Researcher: The target is large ribosomal subunit protein eL18 from Candidatus Lokiarchaeota.

Target sequence: MTHPTGPSNVYIRKLARTLWKTKRPIWRDVSKRLMAPQKNRVEVNLAKLERLTQQGETIVVPGKILANGTLEKSLTIACKAISKSAREKIAASKSKLITIEELLEKNPTGTGVRIII

Starting minibinder: HHQQQLKEEIEEIEDNIAEVEFLIHAKTQKLKEADGEEREEIKKELEELRQLRKEYKQMLRELKAKLSQ

In silico complex, binder last:
């Protein structure tokens, strides 16, 4: 994998390898997107999460969640990264925020999980 | 042209910092519930994440200084 600038993030590489080894299509898709070059990275605002999801869903964002908009739904949200403002908004909401590693531990098969990008 | 490249590098580092800070926050919460071997593994991971954050923050300071020139 390329490292165009800065120190290596061994945590993302280790997670991507673990996701790949599950052999599940959803986790392999997430694995590839986590390792994508920064110019192709996923960034999703709360407004987009609210628009594209349904109440009670479990979703994974293989990129960064940004704070623009509001989140009224009750979701389980896993992500690679999140702005401080977005994290605070989710903490004040009906939704739960976890890491992708935590979601993988709870749901290794990925059944019922949707990728939002 | 040159300034645009610096701004893009700054944004990349800021995103990396956000990732590391999220991981530190999440693992710190997990540490409160952990014991035994799991607790020691989380402590090791946190140490590594804090070092990575320090390195990214230093890089960010350097890039911002270049942009101010």
């Amino acid at each position: 994998m390329t490292h165009p600038t800065g120190p290596s993030n061994v945590y993302i590489r280790k997670l991507a390898r673990t996701l790949w080894k599950t052999k599940r299509p959803i986790w392999r898709d997430v694995s590839k997107r986590l390792m994508a070059p920064q110019k192709n990275r996923v960034e999703v605002n709360l407004a987009k999460l609210e628009r594209l999801t349904q109440q009670g869903e479990t979703i994974v964002v293989p990129g960064k969640i940004l704070a623009n908009g509001t989140l009224e739904k009750s979701l389980t949200i896993a992500c690679k990264a999140i702005s401080k403002s977005a994290r605070e908004k989710i903490a004040a909401s009906k939704s739960k925020l976890i890491t992708i590693e935590e979601l993988l531990e709870k749901n290794p098969t990925g059944t019922g999980v949707r990728i939002i990008i | 042209h040159h300034q645009q490249q610096l701004k893009e590098e700054i944004e990349e580092i800021e995103d990396n910092i956000a990732e590391v800070e999220f991981l530190i926050h999440a693992k710190t919460q997990k540490l409160k519930e952990a014991d035994g071997e799991e607790r020691e593994e989380i402590k090791k991971e946190l140490e590594e994440l804090r070092q990575l954050r320090k390195e990214y923050k230093q890089m960010l300071r350097e890039l911002k200084a270049k942009l101010s020139q």

Modeller: All structures and binding outcomes here are computed predictions, not measurements.

Researcher: In what direction, if any, would K27->E, in the binder's first helix, move binding?

Modeller: Sharply downward, by prediction. Binder K27 forms a salt bridge with target E101, whereas the candidate cannot be placed reliably on the target. Reversing the charge probably turns attraction into repulsion. The starting design remains the incumbent.

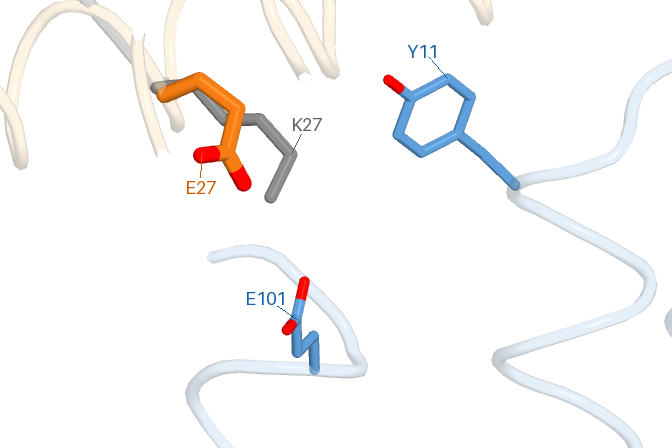
K27->E near target Y11 and E101, overlaid on the earlier pose, with the old side chain gray, the new one orange and target residues blue. These views use one predicted model apiece and draw its polar contacts as dashes; only those that persist from model to model count as bonds in the text.

Researcher: Does E19->D undermine what the incumbent does well?

Modeller: Yes, severely, in the model. Binder E19 hydrogen-bonds to target N9 and rests against I12 and K80; with aspartate, no convincing binding arrangement emerges. Being one carbon shorter, it may offer too little nonpolar surface while drawing its charge into the contact. The swap is dropped.

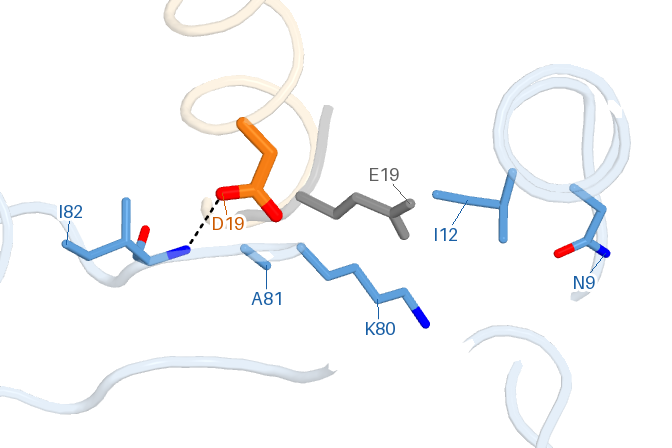
E19->D beside target N9, I12 and K80.

Researcher: Verdict on H25->W?

Modeller: Predicted to be beneficial, so it becomes the incumbent. Binder H25 lies against target R87, and tryptophan reaches L97 as well. Its broad ring plausibly covers both the arginine and the hydrophobic leucine. Binder K27 loses its bridge to target E101, which suggests that pairing is dispensable.

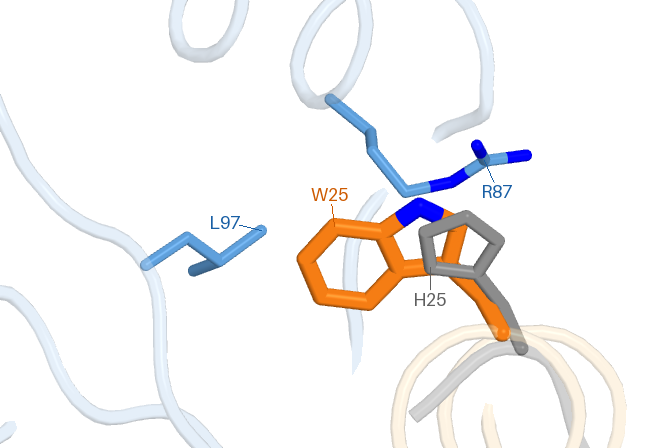
H25->W with target R87 and L97.

Researcher: Might Y56->F, in the second helix, be expected to bind more poorly?

Modeller: No; binding should be similar. Binder Y56 only grazes target S8 and N9, and phenylalanine still brushes S8. The hydroxyl seems to contribute little, and the incumbent stands.

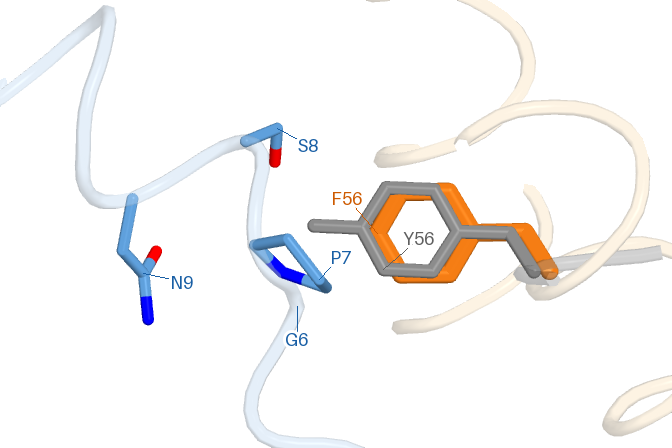
Y56->F by the target loop from G6 to N9.

Researcher: What's the verdict on E12->D?

Modeller: Neutral, with predicted binding unchanged. Binder E12 skims target Q38, while aspartate forms a salt bridge with R41. A new charge pair need not bring a gain, perhaps because water competes for both partners. The swap is not kept.

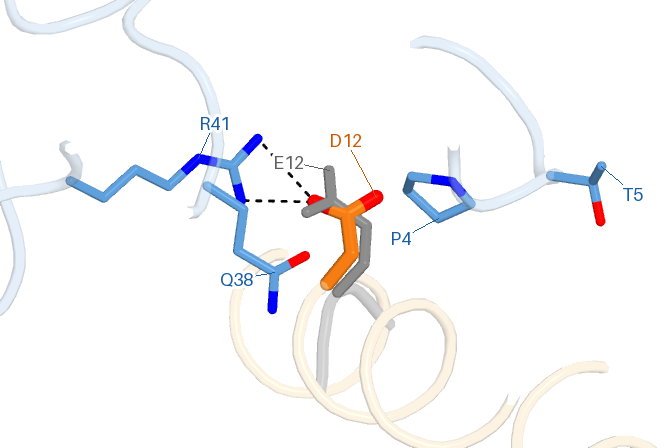
E12->D near target Q38 and R41.

Researcher: Does E45->Q represent an improvement?

Modeller: No; modelled binding is neither better nor worse. Binder E45, on the second helix, has only a glancing contact with target Y11, and glutamine has no lasting one. There seems little to lose, and E45 stays.

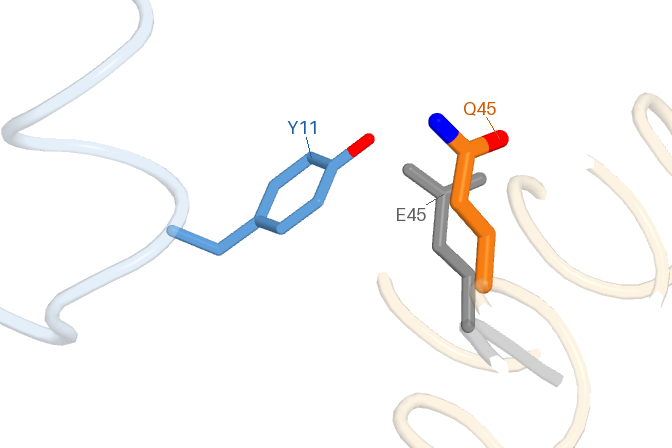
E45->Q near target Y11.

Researcher: Which way, if any, would A18->S move binding?

Modeller: Upward, the prediction says. Binder A18, in the first helix, sits at the fringe of target K64, A81 and I82. Serine hydrogen-bonds to K64, which gives up its salt bridge with binder D15, and binder F22 gains contact with target A81. A small hydroxyl apparently suits the lysine without crowding its neighbours. S18 joins W25 in the incumbent.

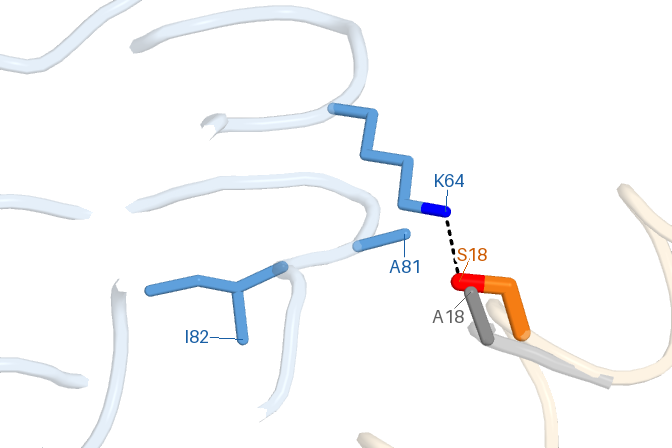
A18->S among target K64, A81 and I82.

Researcher: Does F22->Y undermine the incumbent's strengths?

Modeller: Yes, predicted binding falls a long way. Binder F22 nestles among target C79, K80, A81, I82, L97 and T99. Tyrosine keeps most of these and hydrogen-bonds to the backbone of I98, but loses T99, while binder E12 parts from target G6. The hydroxyl may be costly to fit into this snug, largely nonpolar site. F22 stays.

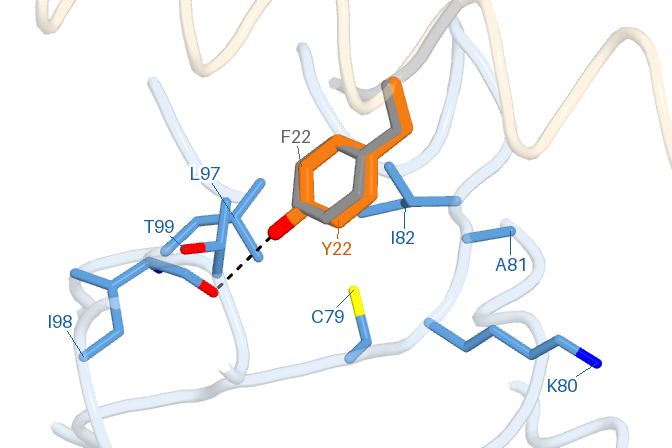
F22->Y amid target C79 to I82 and L97 to T99.

Researcher: Verdict on M59->Y?

Modeller: Neutral, as computed. Binder M59, on the second helix, has no persistent partner in the incumbent, while tyrosine leans on target P4. Rings often pair well with proline, but this one lies near the chain's end and may be too mobile to help. The incumbent holds.

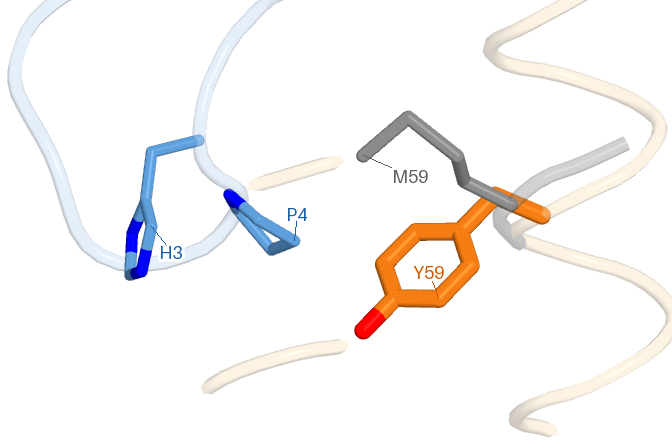
M59->Y near target H3 and P4.

Researcher: Might E11->G be expected to weaken binding?

Modeller: No; it should be much the same. Binder E11 hydrogen-bonds to target Q38, which glycine merely brushes, and binder E12 loses touch with target G6. Those contacts appear expendable. Glycine, which tends to loosen helices, is not adopted.

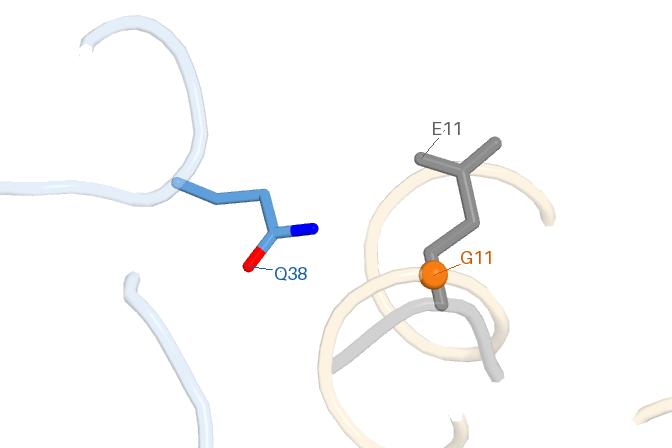
E11->G beside target Q38.

Researcher: What's the verdict on E19->I?

Modeller: Favourable: predicted binding improves. In the incumbent, binder E19 has a hydrogen bond to target N9, a salt bridge with K80 and contact with I12. Isoleucine fits against the same residues without those polar bonds. Elsewhere, binder E11 and E48 lose hydrogen bonds to target Q38 and Y11, and binder E12 leaves target G6. Given aspartate's result too, I infer that this site favours nonpolar bulk over charge. I19 enters the incumbent.

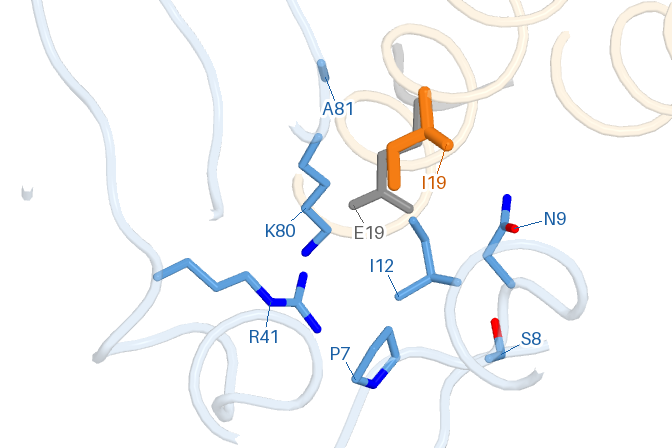
E19->I with target N9, I12 and K80.

Researcher: Is W25->E an improvement?

Modeller: No, a large predicted regression. Binder W25 covers target R87 and L97, whereas glutamate hardly reaches R87 despite the opposite charge. Binder F22 also loses target A81, though binder E11 regains its bond to target Q38. Broad ring contact seems to matter more than charge here, so W25 stays.

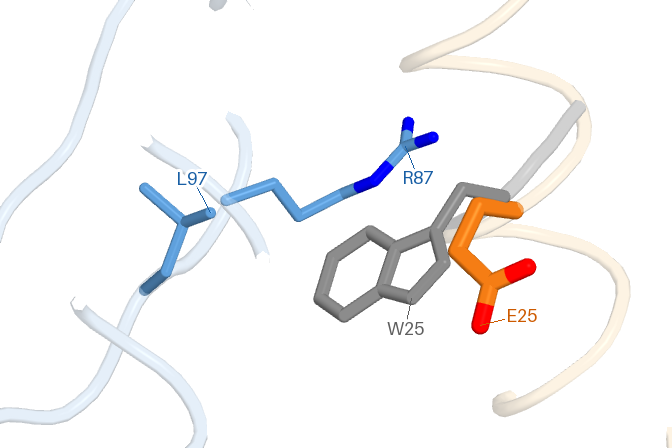
W25->E beside target R87 and L97.

Researcher: In what direction would I42->L move binding?

Modeller: None; it is predicted to stay put. Neither side chain at this position in the binder's second helix engages the target consistently, and both are similarly hydrophobic. The incumbent is retained.

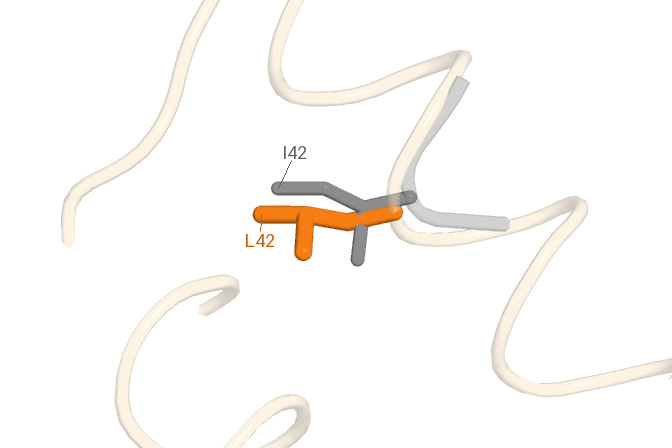
I42->L, with no target residue close enough to draw.

Researcher: Does Q3->R undermine the incumbent?

Modeller: No, it keeps pace in the model. At the start of the binder's first helix, neither glutamine nor arginine finds a regular target partner, so the added charge presumably goes unused. Q3 remains.

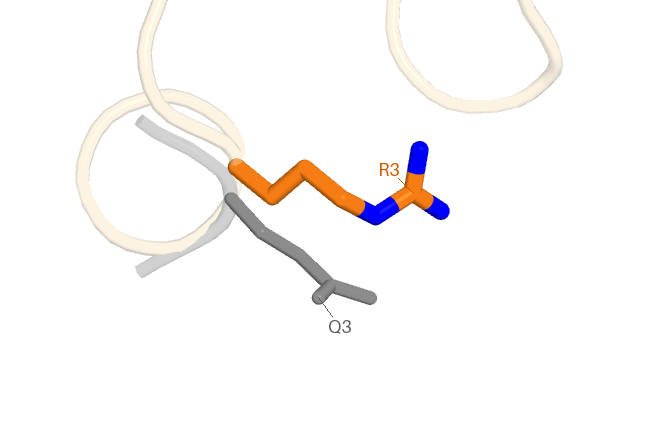
Q3->R, with no target residue within drawing range.

Researcher: Verdict on N16->D?

Modeller: Detrimental, by prediction. Binder N16 lightly touches target S8 and N9; aspartate settles against S8 and hydrogen-bonds to it. Binder L52 shifts from target Y11 to P7, binder Y56 also meets P7, and binder E11 bonds to target Q38. These contacts don't clearly explain the decline, though partly burying a charge could be costly. The candidate is set aside.

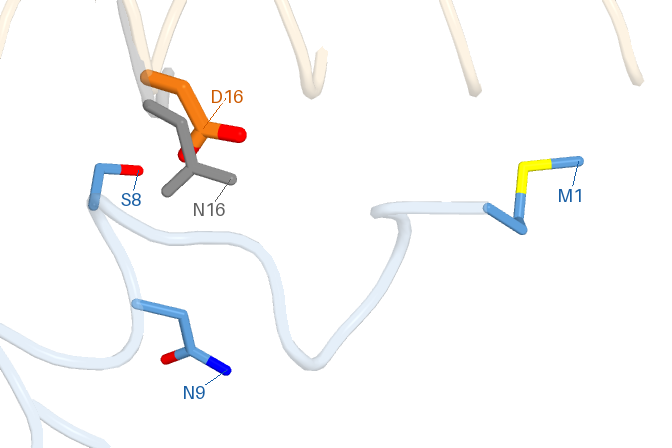
N16->D near target M1, S8 and N9.

Researcher: Might Q29->E be expected to bind more poorly?

Modeller: No; similar binding is expected. This position in the binder's first helix holds no stable contact with the target as either amide or acid, which probably explains the indifference. The incumbent is unchanged.

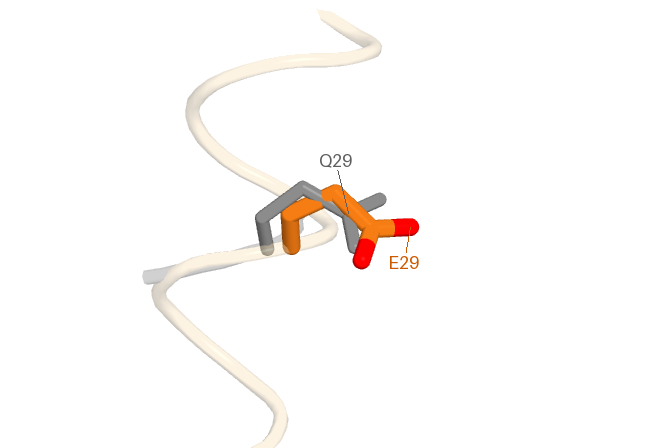
Q29->E, with no target residue near enough to show.

Researcher: What's the verdict on K30->R?

Modeller: Neutral; computed binding is about level. Binder K30 lies against target E102 in a salt bridge, while arginine keeps the charge but has no enduring contact. That particular bridge seems to add little, and K30 stays.

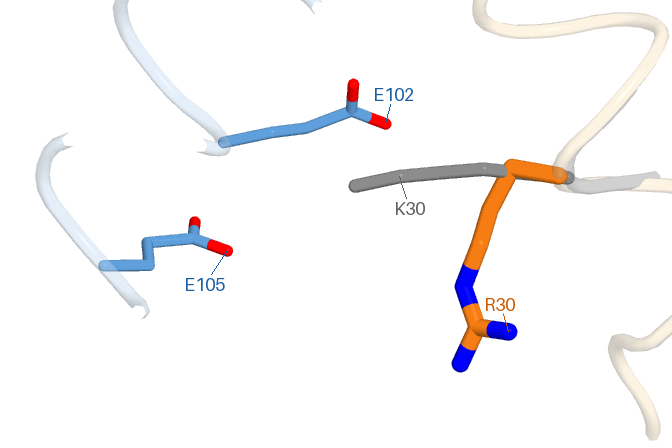
K30->R near target E102 and E105.

Researcher: Which design comes out best overall?

Modeller: The incumbent carrying H25->W, A18->S and E19->I. It is predicted to bind far better than the start, with a confidently modelled interface.

Final sequence: HHQQQLKEEIEEIEDNISIVEFLIWAKTQKLKEADGEEREEIKKELEELRQLRKEYKQMLRELKAKLSQ

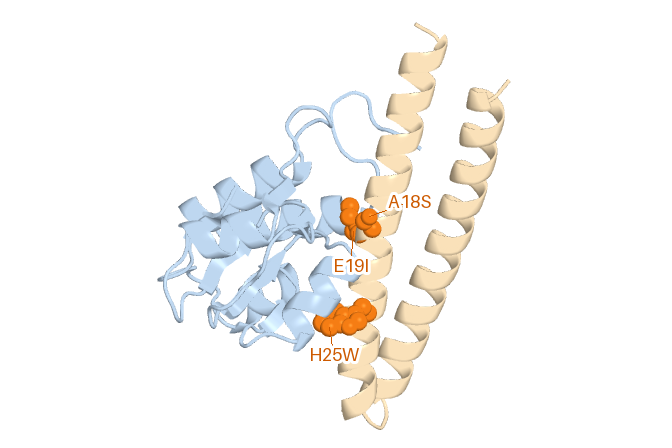
The final complex, with the target pale blue, the binder pale orange and the side chains changed from the start as orange spheres.

Researcher: What does this target want from a binder?

Modeller: The predictions favour a mostly nonpolar strip along the binder's first helix. They call for phenylalanine at 22, against target C79 to I82, L97 and T99; a large aromatic at 25, across target R87 and L97; and a hydrophobic side chain such as isoleucine at 19, beside target I12 and K80. At binder position 18 they prefer a small hydroxyl that can bond to target K64.

Around that strip, binder E12 and D15 pair with target R41, and binder L23, L49 and L52 meet target Y11, although D15 and those leucines are never swapped, so their importance is uncertain.

The predictions disfavour tyrosine at binder position 22, aspartate at 16 or 19, and glutamate at 25 or 27. Swaps at the margins make little predicted difference, and an extra hydrogen bond or salt bridge does not by itself signal a better design.